Substitutions in a minibinder against aspartate 1-decarboxylase

A leucine set among charged and polar residues on a loop is the most distinctive feature of this site on bacterial aspartate 1-decarboxylase. Neighbouring loops and strands complete the surface, which faces a helical minibinder of 93 residues. Every structure and outcome described here is computed, and none comes from a measurement.

Target sequence: MRRTVLKSKIHRATVTATNLDYEGSLTVDADLLDAADILPNEQIHVWDVTNGTRLITYALPGDRASGVVQVNGAGAHLIKTGDIIIIATFTTLRTKDAKKHQPLVLFADELNRSRDAEQVIAAADGDGPHPGEPADAPAANGVTGKSRKRGKGPKSQA

Starting binder: SRRRETIKMFLRMVVEDDIEEIVEEVRKMSNEEKKILKRMVYLGANPEFLRSLLERLGKSAGIEDLDEAVKRFQKNVELMKKFGIDEELDKAR

Structure prediction before any mutation:
């Protein structure tokens, strides 16, 4: 028996550009992809918090330290620069492994930096999730799941 | 906080006229602050993103006309290049 479960999620990234004339994809700062365990060409779900749009596309790596989150292709009709989005990936596990699985969740600031990198500063900011507040953003204390482990994400070595 | 100080500097690039003074103050920023400012300047080259960023951050600085603020920032950044802003931000590791 197999189940598809959340693998990783980037919460509340801000779209920095659109390019209607490029092949459909989402270009994301490679530092952010690495932190979220998302590979180039990996299927991603994009959920637009600003307007409710949902689409499925794939990830392309953007320049590191740039903060880029660019919607390419026809998705640019639906998702606009400045929109707040969620980027999610899923994995398929046997039921027994799925029961032990912990998804990797990280939060982005308005410049698309991982909240982990701003952990000390974010507590003074007040704009994003706070460390140790599990109801809304428990991952602010360093990530929900296993973001800092050397593995490819939770349970990948199982 | 480094983020808060960097946001203050970023907003000064929008609203203030003394371009050379701003560049001199950027030279005094820490490497971590310069990395954040570099990202803000890079992303701010897109006027739509800059507008959305200023909408979220600029009310505390009294920015009322977002379209004018976008134009002022982009003009001011071009002027700052004459005083070496690009070289200064590129020093950040």
């Amino acid at each position: 028996m197999r189940r598809t479960v959340l693998k990783s999620k980037i919460h509340r990234a801000t779209v920095t550009a659109t390019n209607l004339d490029y092949e459909g994809s989402l270009t994301v700062d490679a530092d952010l992809l690495d932190a979220a365990d998302i590979l180039p060409n990996e299927q991603i779900h994009v959920w637009d918090v600003t307007n409710g749009t949902r689409l499925i596309t794939y990830a392309l790596p953007g320049d590191r330290a740039s903060g880029v989150v660019q919607v390419n292709g026809a998705g640019a009709h639906l998702i606009k620069t400045g929109d707040i989005i969620i980027i999610a990936t899923f994995t398929t596990l046997r039921t027994k492994d799925a029961k032990k699985h912990q998804p990797l969740v990280l939060f982005a600031d308005e410049l698309n930096r991982s909240r982990d990198a701003e952990q000390v500063i974010a507590a003074a900011d007040g704009d994003g999730p706070h460390p140790g507040e599990p109801a809304d953003a428990p991952a602010a204390n360093g990530v929900t799941g296993k973001s800092r482990k050397r593995g490819k994400g939770p349970k990948s070595q199982a | 906080s480094r983020r808060r100080e960097t946001i203050k500097m970023f907003l000064r690039m929008v609203v203030e006229d003394d371009i050379e003074e701003i560049v001199e103050e950027v030279r005094k920023m820490s490497n971590e602050e310069k990395k954040i400012l570099k990202r803000m300047v890079y992303l701010g080259a897109n006027p739509e993103f800059l507008r959305s960023l200023l909408e979220r951050l600029g009310k505390s600085a009294g920015i009322e006309d977002l379209d004018e603020a976008v134009k002022r920032f982009q003009k001011n950044v071009e002027l700052m290049k004459k005083f070496g802003i690009d070289e200064e931000l590129d020093k950040a590791r």

Each mutant is made from the parent sequence, meaning the best binder so far, and is compared with it. The parent changes only when a mutant improves on it.

Q: What does Arg39Gln/Tyr42Met/Phe49Val do?

A: It is predicted to be strongly deleterious. Binder Arg39, on helix 3, forms a salt bridge with target Asp29 and hydrogen bonds to the target backbone at Ala65 and Leu111. Of these bonds, glutamine keeps only the one to Ala65. Met42 loses the tyrosine's contact with target Ser66, Val49 no longer reaches target Thr14, and the binder shifts. The loss cannot be assigned to any one substitution.

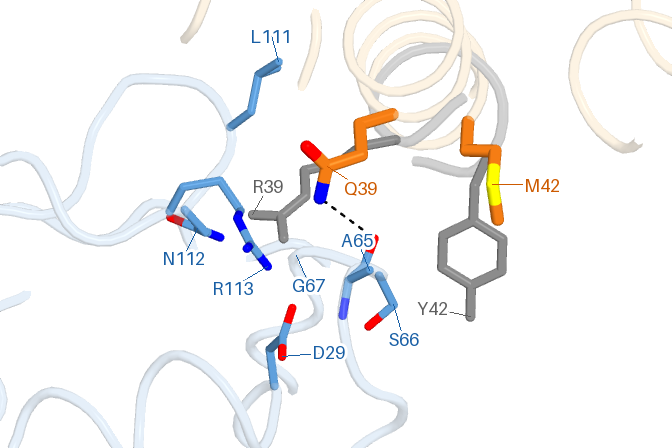
Arg39Gln/Tyr42Met near target Asp29, Ser66 and Leu111, with old side chains gray, new ones orange and target residues blue. Throughout, dashed lines are the polar contacts of just the one model drawn; some don't hold up in repeat predictions, and the text doesn't count them.

Q: How does Arg3Asn/Ile36Val/Asn46His fare?

A: Predicted binding is greatly reduced. In the parent, Arg3 pairs with target Glu110, Ile36 rests against target Arg113, and Asn46 hydrogen bonds to the backbone of target Thr16. The mutant cannot be placed reliably on the target, so what becomes of these contacts is unknown.

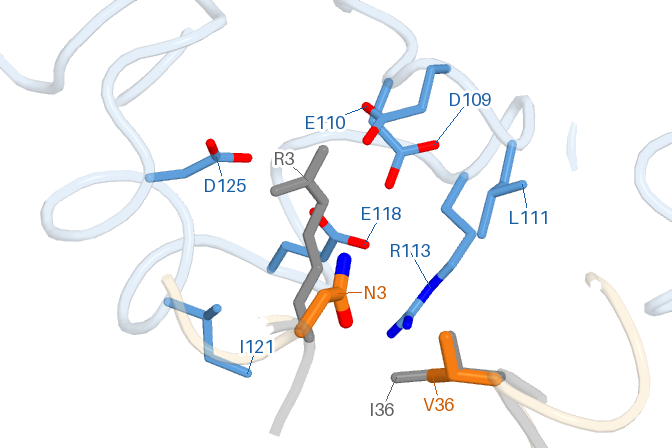
Arg3Asn/Ile36Val, overlaid on the parent's pose, near target Glu110 and Arg113.

Q: What follows from Arg39Ile/Met40Tyr/Arg56Asn?

A: A large predicted loss follows, with no dependable model of the complex. Isoleucine cannot reproduce the polar bonds of binder Arg39. The other substitutions may disturb the packing of Met40 against target Leu111 and the hydrogen bond from Arg56 to target Thr14.

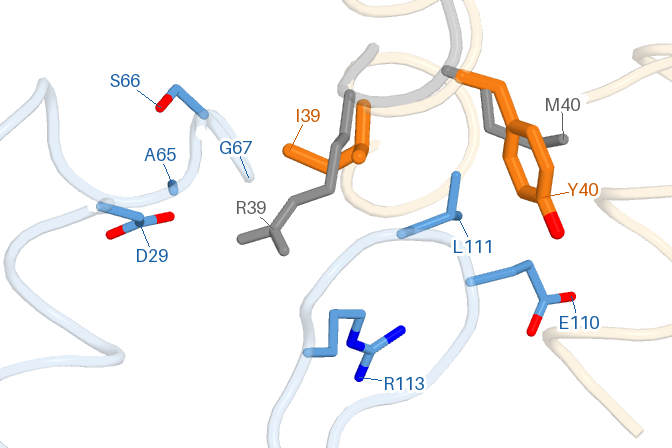
Arg39Ile/Met40Tyr, overlaid on the parent's pose, near target Asp29 and Leu111.

Q: And Arg39His/Asn46Leu/Arg56Glu?

A: This mutant is predicted to bind far more weakly. It sits differently on the target: His39 lies against target Glu110 with no bridge to Asp29, Leu46 has no lasting contact, and Glu56 hydrogen bonds to target Thr18 and Thr81 instead of Thr14. The new contacts apparently do not compensate for the old.

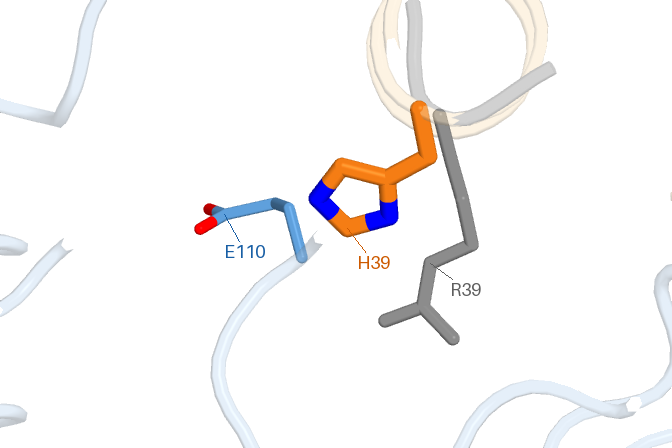
Arg39His beside target Glu110, with the parent overlaid on the new pose.

Q: What does Arg39Tyr do alone?

A: It is expected to reduce affinity sharply, and the binder's placement becomes uncertain. Tyrosine is large and can hydrogen bond, but its rigid, neutral ring is probably a poor replacement for a flexible, positive side chain reaching target Asp29.

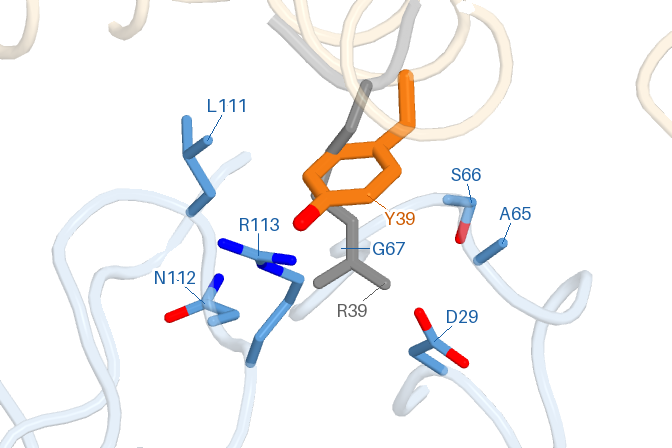
Arg39Tyr among target Asp29, Ala65 and Leu111.

Q: What is the effect of Arg3Asn/Thr6Val/Pro47Glu?

A: Predicted binding is reduced. Binder position 3 trades its salt bridge with target Glu110 for a hydrogen bond to target Arg113, which may be a poor exchange. Positions 6 and 47 make no stable contact before or after, though they could affect the binder's own helices.

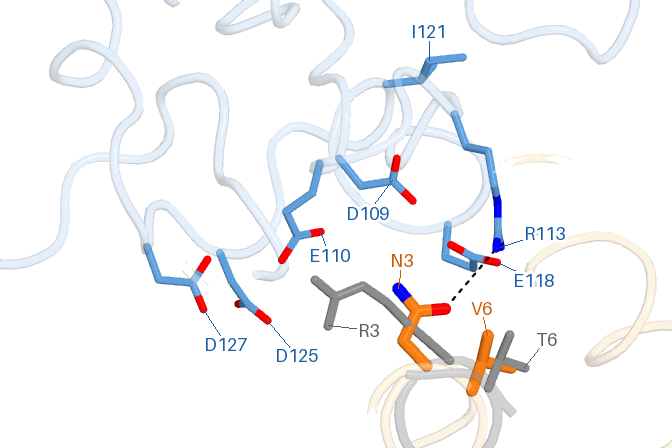
Arg3Asn/Thr6Val near target Glu110 and Arg113.

Q: How does Ile7Asn/Ile36Gln/Arg39Tyr compare with the parent?

A: It is predicted to be much more weakly bound. In a shifted pose, Asn7 gains hydrogen bonds to target Glu110 and Arg113, while Gln36 only grazes Arg113. Tyr39 lies against target Ala65 and Ser66 without the arginine's polar bonds, and binder Arg3 loses its salt bridge. Given its effect alone, Arg39Tyr could be enough to explain the loss.

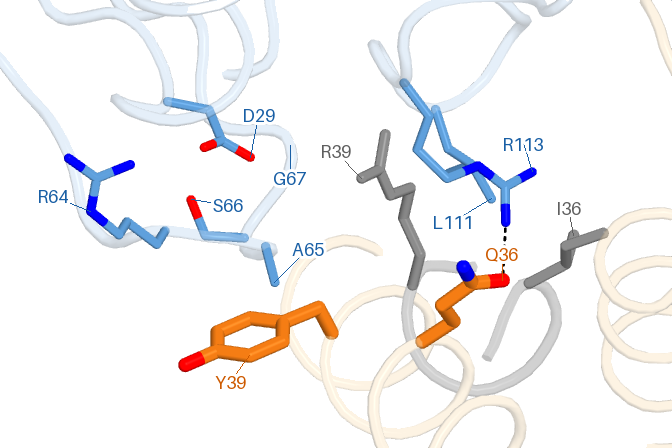
Ile36Gln/Arg39Tyr near target Ala65, Ser66 and Arg113.

Q: What about Arg3Asn/Asn46Thr/Glu48Ile?

A: The predicted loss is large, and no trustworthy pose emerges. The substitutions remove the charge that pairs with target Glu110, shorten the side chain reaching the backbone of target Thr16, and replace the glutamate lying against target Thr81. Their separate effects are unresolved.

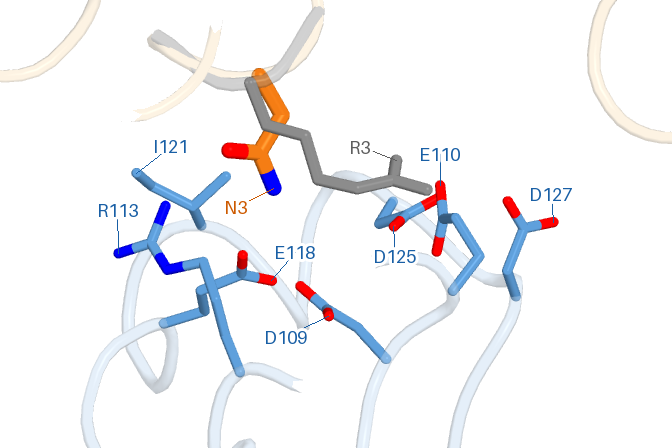
Arg3Asn, overlaid on the parent's pose, near target Asp109, Glu110 and Arg113.

Q: What happens with Ile36Gln/Tyr42Asn/Ser52Tyr?

A: Predicted binding falls steeply. Gln36 hydrogen bonds to target Arg113 where isoleucine packs against it, and Tyr52 covers target Thr81 and Gly82 where serine only brushes Gly82. However, Asn42 loses target Ser66, and binder Leu53 loses its packing against target Glu110 and Leu111. The original packing may be worth more than what replaces it.

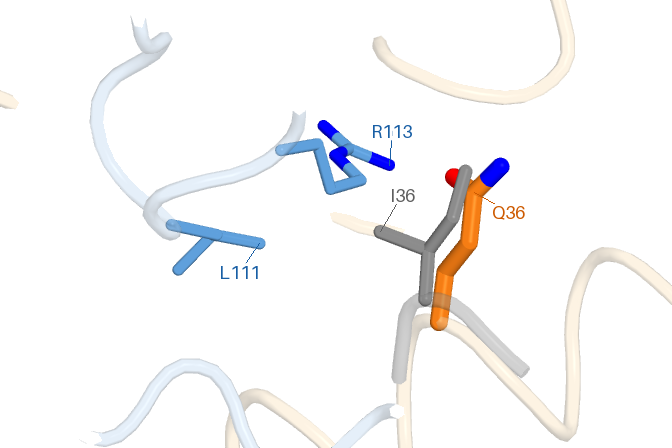
Ile36Gln beside target Leu111 and Arg113.

Q: What does Arg39Gln do by itself?

A: It is predicted to be highly deleterious. Glutamine still touches target Ser66, Leu111 and Arg113 and bonds to the Leu111 backbone, but the Asp29 salt bridge and Ala65 hydrogen bond disappear. Polarity alone seems insufficient here, which suggests that arginine's charge and reach matter.

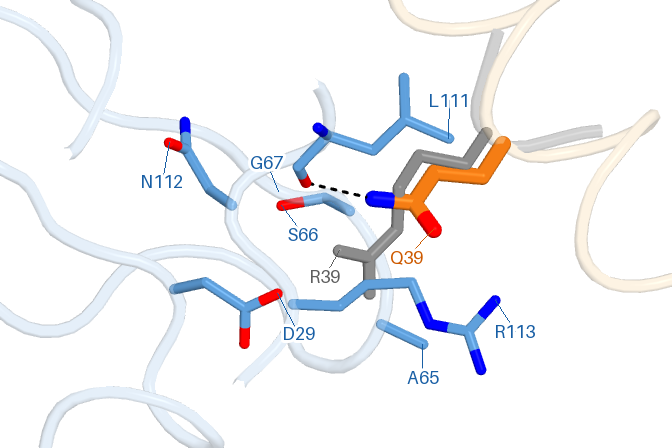
Arg39Gln among target Asp29, Ala65, Ser66 and Leu111.

Q: How does Lys59Ala fare?

A: It is predicted to be beneficial, and this mutant becomes the parent sequence. Neither side chain at this helix 4 position holds a target contact, yet the binder shifts. On helix 1, Arg4 takes over from Arg3 in pairing with target Glu110, Arg3 bonds to the backbone of target Ser114, and Ile7 meets target Leu111. Binder Leu53 eases away from Glu110. Alanine favors helices and may act indirectly, but the contacts do not reveal how.

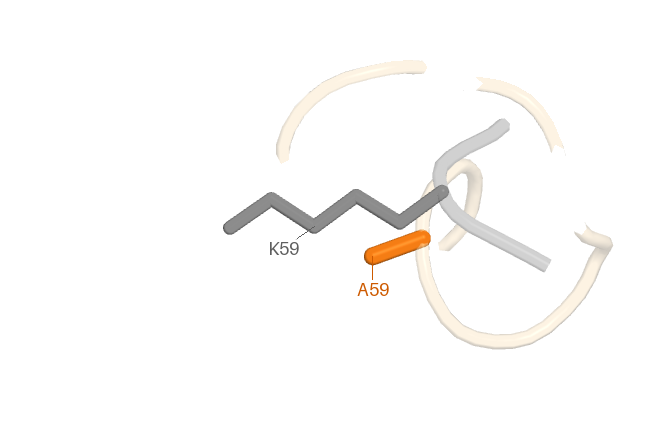
Lys59Ala, with no target residue near enough to draw.

Q: What does Ser1Asp do?

A: Predicted binding is essentially unchanged, so the substitution is not kept. Aspartate forms a salt bridge with target Arg115, where serine has no stable partner. An ion pair at a mobile chain end may barely repay the cost of displacing water.

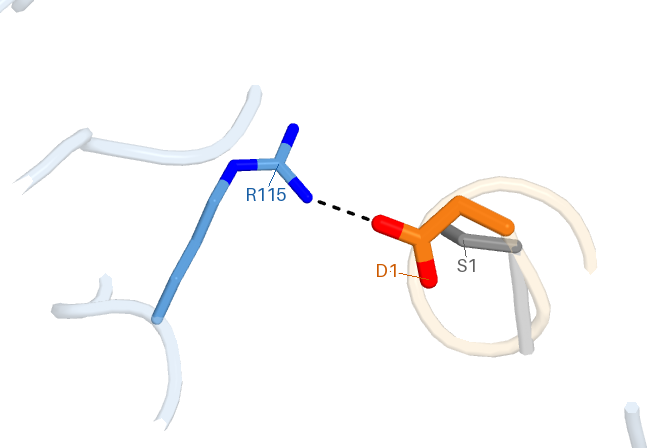
Ser1Asp beside target Arg115, with the parent overlaid on the new pose.

Q: And Ser1Asp/Arg3His/Arg4Glu?

A: The combination is expected to enhance affinity, and it joins Lys59Ala in the parent sequence. Asp1 again pairs with target Arg115. Arg3, which in the outgoing parent bridges to target Asp109 but lies near the positive Arg113, gives way to a histidine that hydrogen bonds to Asp109 and rests against it and Arg115. This may relieve repulsion. Glu4 loses the salt bridge to target Glu110 and puts a like charge beside it, which does not explain a gain. Binder Ile7 and Arg56 add packing against target Glu110 and Ile84, respectively. Since Ser1Asp alone is neutral, the gain seems to need at least one of the other substitutions.

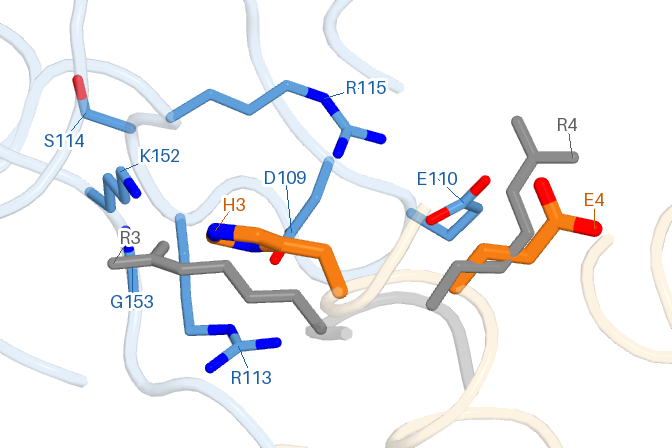
Arg3His/Arg4Glu near target Asp109, Glu110, Arg113 and Arg115, with the preceding parent overlaid on the new pose.

Q: What is the effect of Leu53Ala?

A: The mutant is predicted to bind more weakly. Leucine only skims target Glu110 and Leu111, and alanine loses even that. Such light contact may still count, or the leucine may support neighbouring binder side chains.

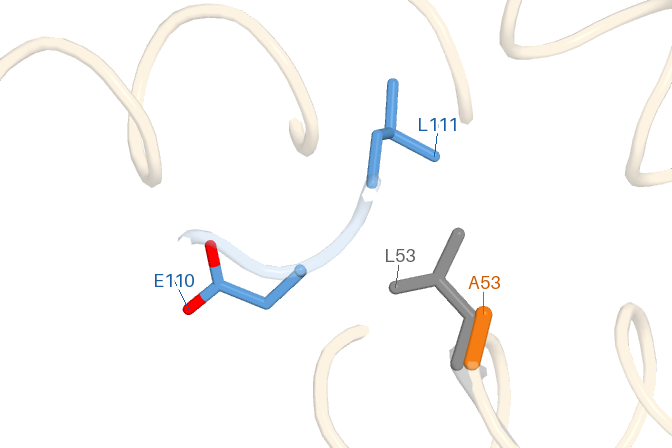
Leu53Ala beside target Glu110 and Leu111.

Q: What comes of Asp17Gly/Glu48Asp/Gln74Met?

A: It is predicted to be neutral, and the parent stands. Asp48 keeps the glutamate's charge and its contact with target Thr81, while binder positions 17 and 74 remain without a steady target partner.

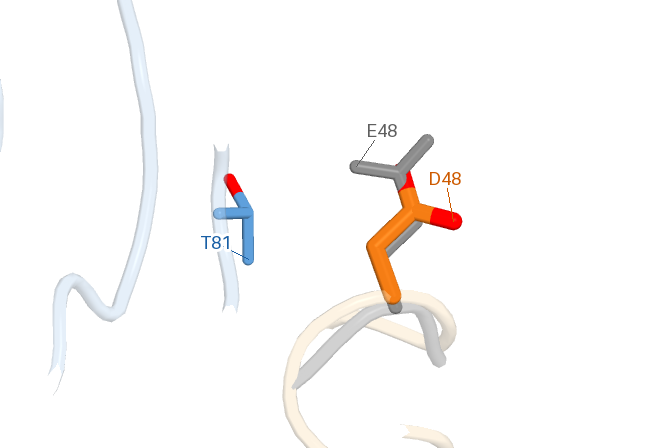
Glu48Asp beside target Thr81.

Q: How does Met9Arg fare?

A: Predicted binding is about the same, and the substitution is not carried forward. Neither residue engages the target consistently. Binder Arg56 picks up contact with target Glu110, without evident benefit.

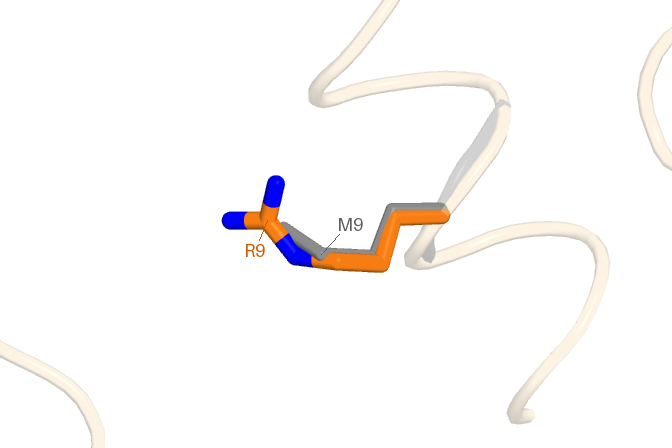
Met9Arg, with the parent overlaid on the new pose and no target residue near enough to draw.

The best design overall carries Ser1Asp/Arg3His/Arg4Glu/Lys59Ala. It is predicted to bind far more tightly than the starting binder, and its interface is modelled with confidence.

Final binder: DRHEETIKMFLRMVVEDDIEEIVEEVRKMSNEEKKILKRMVYLGANPEFLRSLLERLGASAGIEDLDEAVKRFQKNVELMKKFGIDEELDKAR

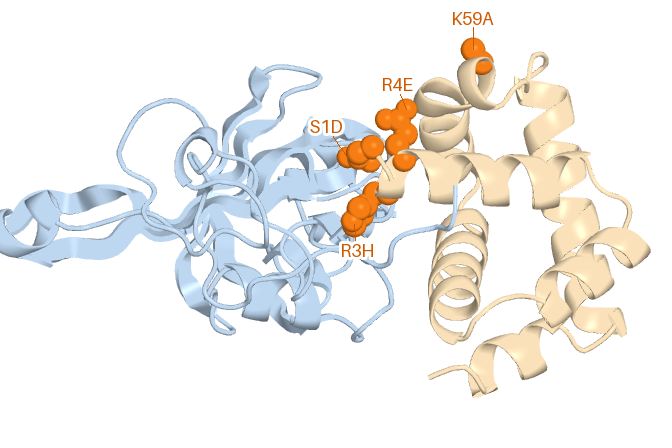
The final complex, with the target pale blue, the binder pale orange and side chains that differ from the start as orange spheres.

The predictions favor, above all, arginine at binder position 39, reaching target Asp29 and the backbone of Ala65, Leu111 and Asn112. Every mutant that replaces it suffers a large predicted loss. Around it, the favored design gathers hydrophobic Ile7, Met40, Leu43 and Phe49 on target Leu111, with leucine preferred to alanine at nearby position 53. It also keeps Ile36 against target Arg113, Tyr42 against target Ser66, and hydrogen bonds from Asn46 and Arg56 to target Thr16 and Thr14, though these positions are changed only in combination.

The predictions also favor alanine at binder position 59 and Asp1, His3 and Glu4 as a set along the target's charged loop, while either acidic residue appears acceptable at position 48. They argue against shrinking the side chains that pack around the target loops, and against giving up the bonds of binder Arg39 for new contacts elsewhere.